Antibody variants against a helix-turn-helix protein

An arginine on one of the target's helices lay among aromatic side chains from both chains of the starting antibody Fv, close to a patch of alanines. The target was a helix-turn-helix family protein attributed to Carnobacterium maltaromaticum LMA28. All structures and binding effects described here were predicted by a model, not measured in a laboratory.

Target sequence: MGGVGTGNREGRTVTSEPTLENVRMGDDSKWVPQRVTEADVEIGQALAAARERAGMQVREAAEASGIDKSVVTRIELGQRPCRVAELAALADAYGVDRVALFHAATAEI

Starting Fv: VH: EVQLVQSGAEVKKPGSSVKVSCKASGYTFNRKTISWVRQAPGQGLEWMGVIRFSNGKTNYAQKFQGRVTITADESTSTAYMELSSLRSEDTAVYYCARYGPPRPEGGYYWGQGTLVTVSS VL: NFMLTQPHSVSESPGKTVTISCTRSSGNILYGFVQWYQQRPGSAPTTVIYEGSKRPSGVPDRFSGSIDSSSNSASLTISGLKTEDEADYYCQSFDFKTRLDVFGGGTKLTVL

The predicted pose of the binder on its target:
């Protein structure tokens, strides 16, 4: 069991994994990776605050939520959008109400 | 169940410093953060700051920034709050507290409090 | 930062019901997980409500909490008042942006 290396993304770096949804561009079929936005950064920061308030390490959040540790890290850093199901799982892991966490995470978007 | 046991009462002179300890025992998961809250005689609860054991990071209320230092010793499961440049207005009961598992037990679990009296 | 405002005091007779309000000055009351603490004289506070409406185990069901987003407030309601409910009550919320906790000023409940 190795520790997760800290991925520090600076500047305008946008990282996304291609989704199952594809975006058609122009007159040919081109795949555009799902972009992360300022909203994803705000949501990630709020989710990190919720985890820290619960006194949990990323590893513990991953175990309790069933979300891969690297995915939790990327969500918190705003490098990957948080899915609704993942938000629900994280709320349950942190012992907080799902709707309340949604409100807190989206308060600034 | 989590127990937070604080050091004993102290009497201090203005201009000095005080360091209050808070030892956590019981459920290991529950000692991931420690917050400090004070209460002057006849007054309400006033949040001072927090330390996270996972990374040693602190957040302080603006009022105490520059005078408060919160630290932790993981090997002894003990947090410390040091308040410097004491004034008579710092006379209060100082509580350590933590956000409490197990679920659904949200909110703070509180230490017994430490009276610090600052007198000329 | 925001402030949480509570009435300074409330009173009511044994067996009756009292409600203590907690109003958030800016931002939305829904965004911060409201807790309620009971503090008897000479004792540390204890949690009676967390996350707006949830009770820790061991807290009687006559203690209830609610949120009213239209008035940007939380309420603690204590029904069937008993003399042992005489205490100070504090609301508290968390600011996810600043990662700071905020306490209300406290409410002294007198049971007459």
């Amino acid at each position: 069991m190795g520790g997760v290396g800290t991925g520090n993304r600076e500047g305008r770096t946008v990282t996304s994994e291609p989704t199952l949804e594809n975006v058609r561009m122009g007159d040919d079929s081109k795949w555009v990776p799902q972009r992360v936005t300022e909203a994803d950064v705000e949501i990630g920061q709020a989710l990190a605050a919720a985890r820290e308030r619960a006194g949990m390490q990323v590893r513990e959040a991953a175990e309790a939520s069933g979300i891969d540790k690297s995915v939790v890290t990327r969500i918190e850093l705003g490098q990957r959008p948080c899915r609704v199901a993942e938000l629900a799982a994280l709320a349950d892991a942190y012992g907080v109400d799902r709707v309340a966490l949604f409100h807190a995470a989206t308060a600034e978007i | 169940e989590v127990q937070l046991v604080q050091s004993g009462a102290e009497v201090k002179k203005p201009g000095s410093s005080v360091k209050v300890s808070c030892k956590a025992s019981g459920y290991t998961f529950n000692r991931k953060t420690i917050s400090w809250v004070r209460q002057a005689p006849g007054q309400g609860l006033e949040w001072m700051g927090v330390i996270r054991f996972s990374n040693g990071k602190t957040n302080y209320a603006q009022k105490f920034q520059g005078r408060v230092t919160i630290t932790a010793d993981e090997s002894t499961s003990t947090a410390y709050m040091e308040l410097s440049s004491l004034r008579s207005e710092d006379t209060a009961v100082y509580y350590c507290a933590r956000y409490g598992p197990p679920r659904p037990e949200g909110g703070y679990y509180w230490g017994q409090g430490t009276l610090v009296t600052v007198s000329s | 930062n925001f402030m949480l405002t509570q009435p300074h005091s409330v009173s009511e007779s044994p067996g009756k019901t009292v409600t203590i309000s907690c109003t958030r000055s800016s931002g939305n009351i829904l965004y911060g997980f409201v807790q309620w603490y009971q503090q008897r004289p000479g004792s540390a506070p204890t949690t009676v409500i967390y996350e707006g409406s949830k009770r820790p185990s061991g807290v009687p069901d006559r203690f209830s909490g609610s949120i009213d987003s239209s008035s940007n407030s939380a309420s603690l309601t204590i029904s069937g008042l008993k003399t042992e409910d005489e205490a100070d009550y504090y609301c508290q919320s968390f600011d996810f942006k600043t990662r700071l906790d905020v306490f209300g000023g406290g409410t002294k409940l007198t049971v007459l």

Numbering is sequential along each chain. The target arginine, R53, touched heavy-chain Y99 and light-chain F33 and F94. Its neighbour E52 formed salt bridges with heavy-chain R52 and light-chain R99. Each mutant was built from, and compared with, the best design so far, called the incumbent.

Light-chain E51H replaced a CDR-L2 glutamate that rested against target V96 and hydrogen-bonded to the backbone of D97. Predicted affinity fell, and the starting design stayed the incumbent. The histidine still touched V96 but bonded to the backbone of G95, while target R53 lost light-chain F33 and gained a salt bridge with light-chain D101. This rearrangement may have been a poor exchange.

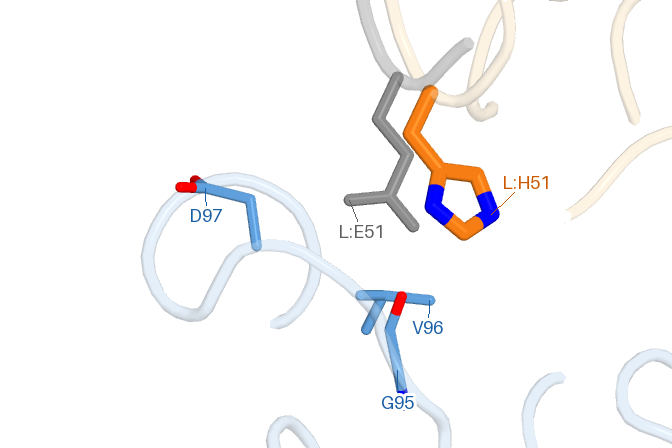
Light-chain E51H near target G95, V96 and D97, with the old side chain gray, the new one orange and target residues blue. Each close-up shows one of several predicted models, with close polar atoms joined by dashes; the text goes by what most predictions agree on, which may be fewer bonds.

Heavy-chain S54Y put an aromatic ring in place of a CDR-H2 serine that touched target Q57. Predicted affinity rose, making this mutant the incumbent. The tyrosine lay along target G55, M56 and Q57, and its broader coverage of this loop probably outweighed the loss of a hydrogen bond between light-chain R99 and the backbone of target Q45.

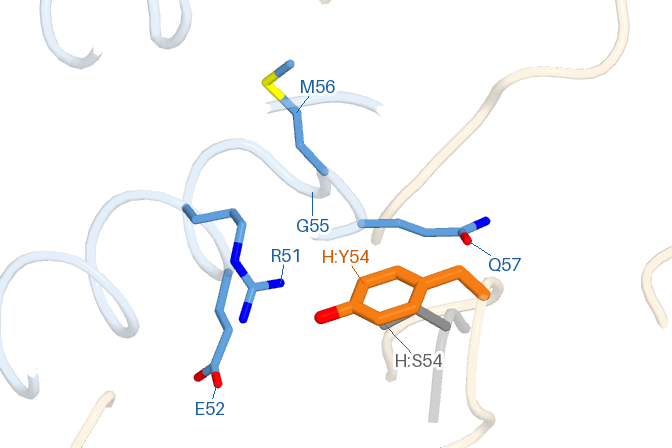
Heavy-chain S54Y beside target E52, G55, M56 and Q57.

Light-chain R99N shortened the CDR-L3 arginine that lay against target A49 and E52 and formed a salt bridge with the latter. Predicted affinity fell sharply, and the substitution was dropped. The mutant could not be placed reliably on the target, so its contacts were unknown. Asparagine has neither the charge nor the reach of arginine, which probably compromised the pairing with E52.

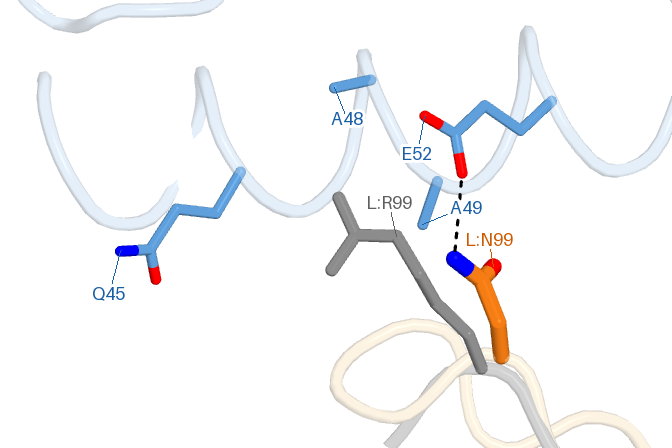
Light-chain R99N with target Q45, A48, A49 and E52.

Light-chain E51V exchanged the glutamate touching target V96 for a branched, nonpolar residue. The incumbent held, as predicted affinity fell. The Fv shifted on the target, the valine met D97 instead of V96, and light-chain R99 lost its packing against target E52. These losses may have mattered more than the salt bridge that again formed between light-chain D101 and target R53.

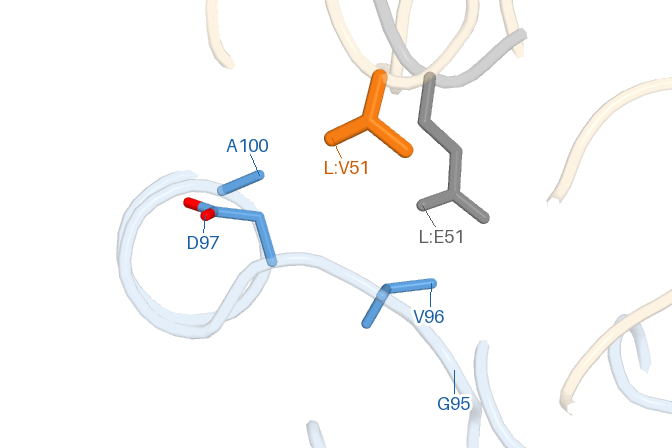
Light-chain E51V near target G95, V96, D97 and A100.

Light-chain E51A cut the same glutamate, still against target V96, back to a methyl group. Predicted affinity fell, and the glutamate was retained. Alanine only grazed target D97, and packing was lost between heavy-chain Y54 and target M56 and between light-chain R99 and target E52. All three replacements brought light-chain D101 to target R53, suggesting that this position influenced contacts well beyond its own.

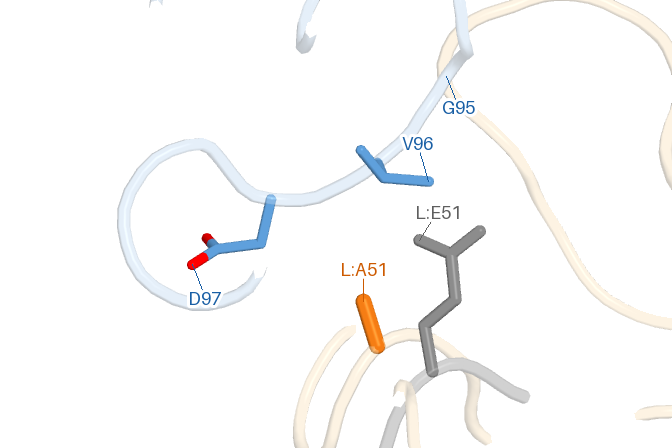
Light-chain E51A near target G95, V96 and D97.

Heavy-chain T33P altered a CDR-H1 threonine that made only glancing contact with target E52 and G55. Predicted affinity rose, and the proline joined heavy-chain Y54 in the incumbent. Its ring settled against G55, although heavy-chain Y99 lost a hydrogen bond to target R53. Glycine leaves the backbone open to close approach, and proline may have filled that space while stiffening the antibody loop.

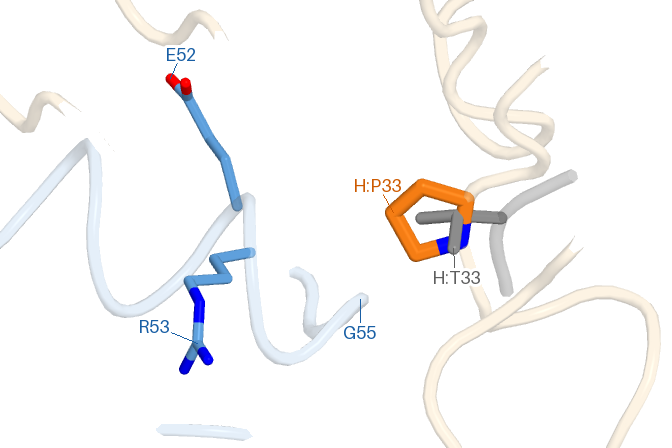
Heavy-chain T33P beside target E52, R53 and G55.

Light-chain R99S placed a small polar residue where arginine had touched target A49 and paired with E52. This mutant was set aside after predicted affinity fell. Serine scarcely reached A49, and the salt bridge was gone. New contacts from light-chain Y31 and F94 to target alanines apparently could not compensate. As with asparagine, the likely cost was the missing long, positive side chain opposite E52.

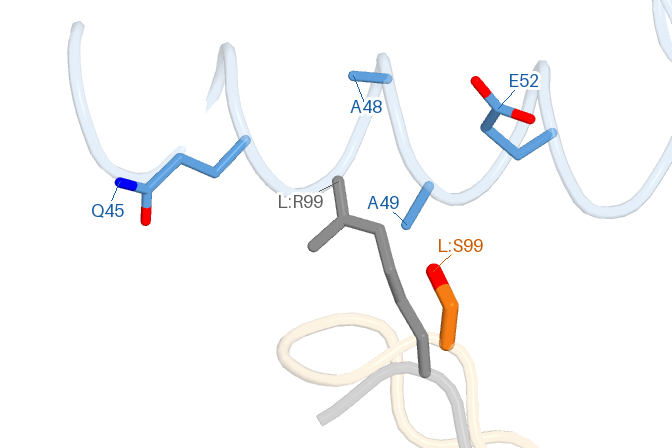
Light-chain R99S with target Q45, A48, A49 and E52.

Light-chain L30G removed a CDR-L1 side chain that leaned on target H103. Predicted affinity was essentially unchanged, and the incumbent kept its leucine. Glycine made no lasting contact, while light-chain F94 and R99 gained contacts with target A49 and A48, respectively. Perhaps the leucine contributed little, or those gains offset its removal.

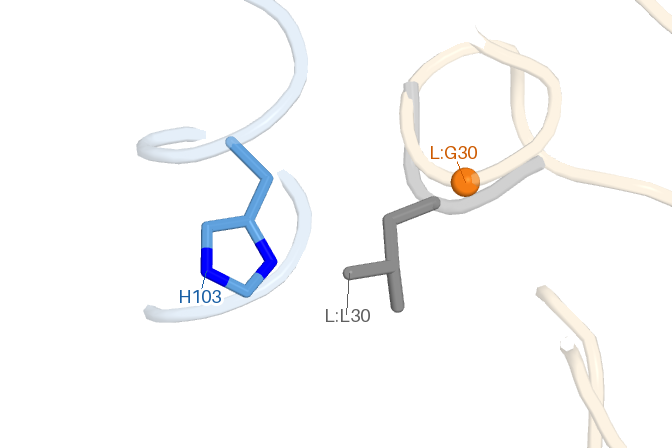
Light-chain L30G next to target H103.

Heavy-chain Y54F took the hydroxyl off the tyrosine, which in the incumbent touched target G55 and Q57. Predicted affinity held about level, so tyrosine stayed. Phenylalanine preserved those contacts and also reached target E52, implying that the earlier advantage over serine came from the ring rather than its hydroxyl.

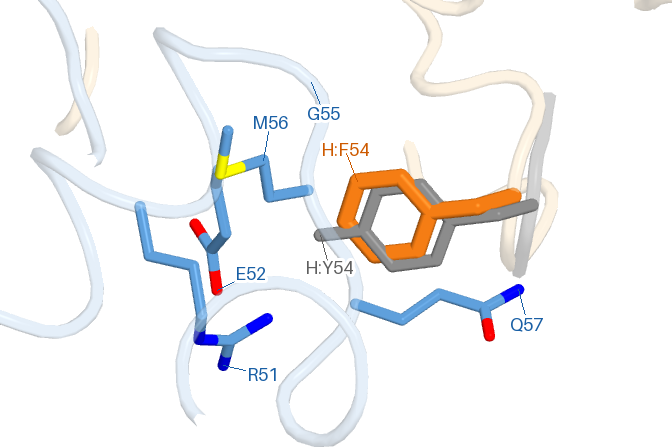
Heavy-chain Y54F beside target E52, G55, M56 and Q57.

Heavy-chain K32F replaced a CDR-H1 lysine that hydrogen-bonded to the backbone of target A54. A fall in predicted affinity left the incumbent in place. Phenylalanine pressed against target R53, A54 and G55, but the Fv moved, and heavy-chain P33, Y54 and R103 lost their packing against target G55, Q57 and G95, respectively. The rigid ring probably made room for itself at the expense of these contacts.

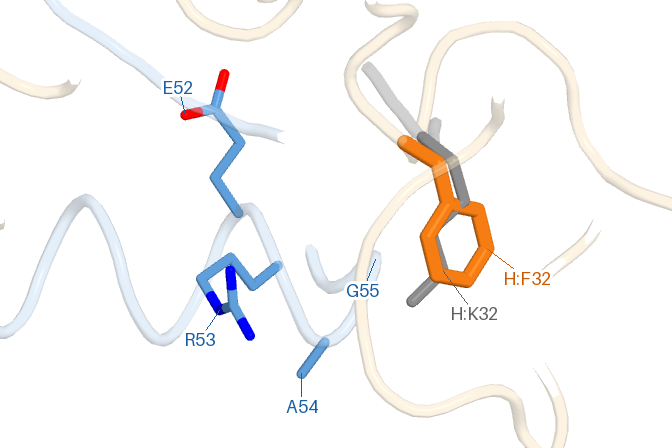
Heavy-chain K32F near target E52, R53, A54 and G55, with the old binder superimposed on the new pose.

Light-chain F96W enlarged a CDR-L3 phenylalanine that covered target A49, A50 and A104 and hydrogen-bonded through its backbone to Q45. Predicted affinity fell steeply, and phenylalanine was kept. Tryptophan additionally reached target A46 and R53, but the bond to Q45 disappeared, as did the contacts of heavy-chain P33 with target G55 and light-chain E51 with target V96. The larger ring was probably too bulky for this alanine patch.

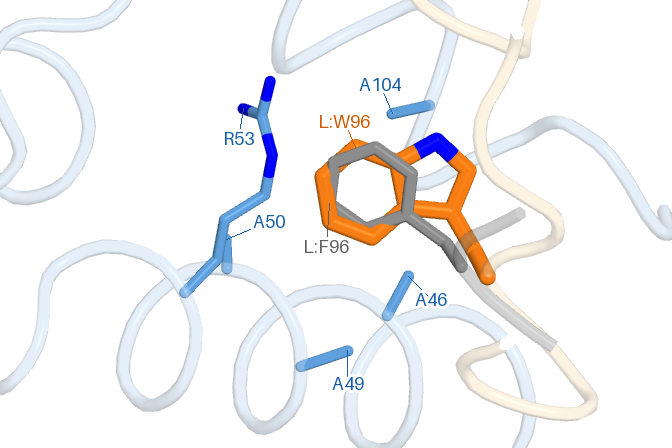
Light-chain F96W among target A46, A49, A50, R53 and A104.

Heavy-chain K32T swapped the lysine bonded to the backbone of target A54 for a short polar residue. There was no clear change in predicted affinity, and the lysine remained. Threonine touched A54 and G55 without that hydrogen bond. The bond therefore seemed dispensable, which supported bulk as the problem with phenylalanine at this position.

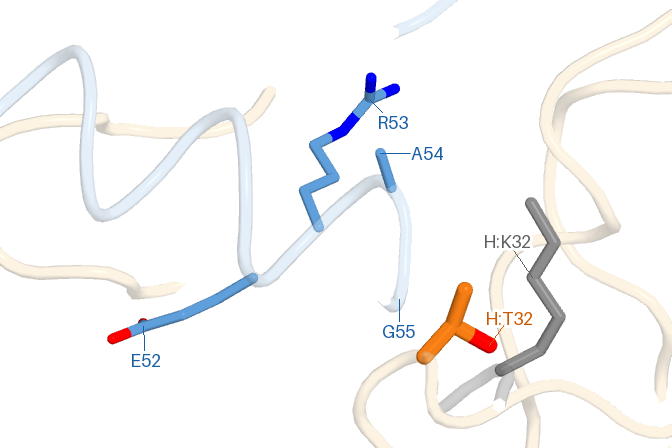
Heavy-chain K32T near target E52, R53, A54 and G55.

Light-chain N28I introduced a nonpolar side chain in place of a CDR-L1 asparagine with no persistent target contact. Predicted affinity rose markedly, and this mutant became the incumbent. Isoleucine only brushed target H103 and A107, which light-chain Y31 no longer touched. Light-chain L30 and F33 gained contacts with target A104, and heavy-chain R52 bonded to the backbone of target E52. The isoleucine's own contacts did not explain so large an effect, though it may have repositioned its loop.

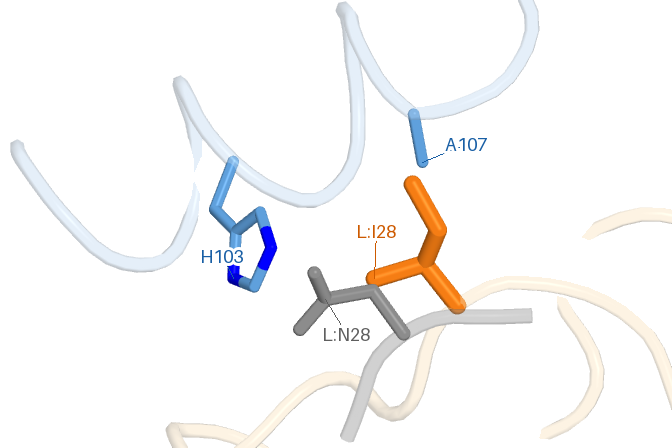
Light-chain N28I near target H103 and A107.

Heavy-chain R31I removed a CDR-H1 arginine that formed a salt bridge with target E60. With predicted affinity about the same, the incumbent stood. Isoleucine found no consistent partner on the target, suggesting that the salt bridge had been worth little.

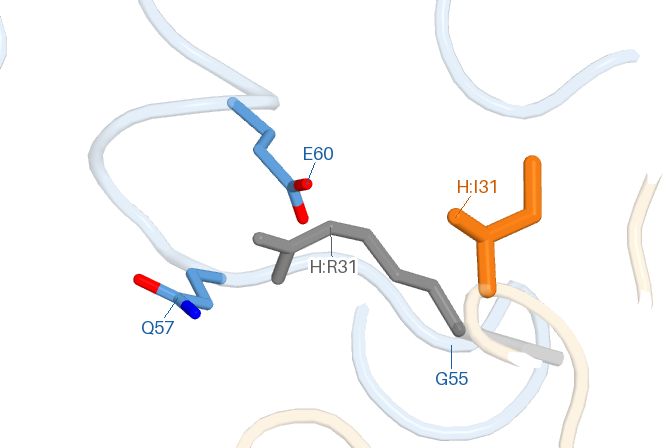
Heavy-chain R31I near target G55, Q57 and E60.

The best design overall combined heavy-chain T33P and S54Y with light-chain N28I. Its interface was modelled with confidence, and its predicted affinity was far above that of the starting Fv.

Final Fv: VH: EVQLVQSGAEVKKPGSSVKVSCKASGYTFNRKPISWVRQAPGQGLEWMGVIRFYNGKTNYAQKFQGRVTITADESTSTAYMELSSLRSEDTAVYYCARYGPPRPEGGYYWGQGTLVTVSS VL: NFMLTQPHSVSESPGKTVTISCTRSSGIILYGFVQWYQQRPGSAPTTVIYEGSKRPSGVPDRFSGSIDSSSNSASLTISGLKTEDEADYYCQSFDFKTRLDVFGGGTKLTVL

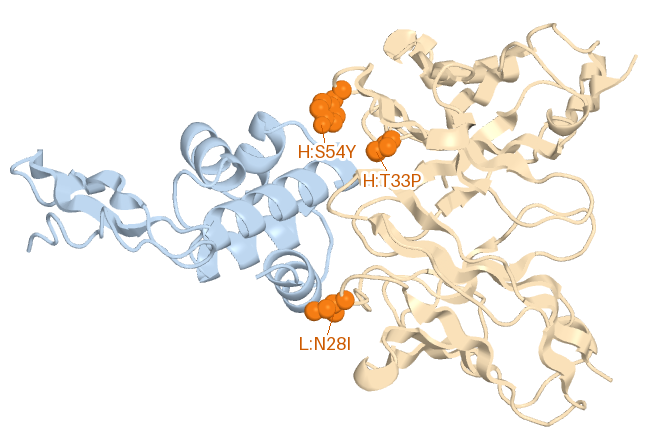
The final complex, with the target pale blue, the binder pale orange and the side chains that differ from the start as orange spheres.

Against this target, the predictions favored a long, positive arginine at light-chain 99, paired with target E52, and phenylalanine at light-chain 96 over the alanine patch. Short polar residues at the first position and tryptophan at the second were the substitutions most to be avoided. Glutamate at light-chain 51 was preferred to histidine, valine and alanine, although it ended up near the like charge of target D97 and its contacts did not fully explain that preference. The aromatic residues around target R53 and heavy-chain R52 opposite target E52 also lay in the final interface, but were never varied.

Along the target loop from G55 to Q57, the predictions favored an aromatic ring at heavy-chain 54 and proline at heavy-chain 33, with lysine or threonine rather than phenylalanine at heavy-chain 32. Near target H103 and A107, they strongly favored nonpolar isoleucine over asparagine at light-chain 28. Light-chain 30 and heavy-chain 31 each tolerated the one substitution tried, whereas added bulk that disturbed several existing contacts was disfavored.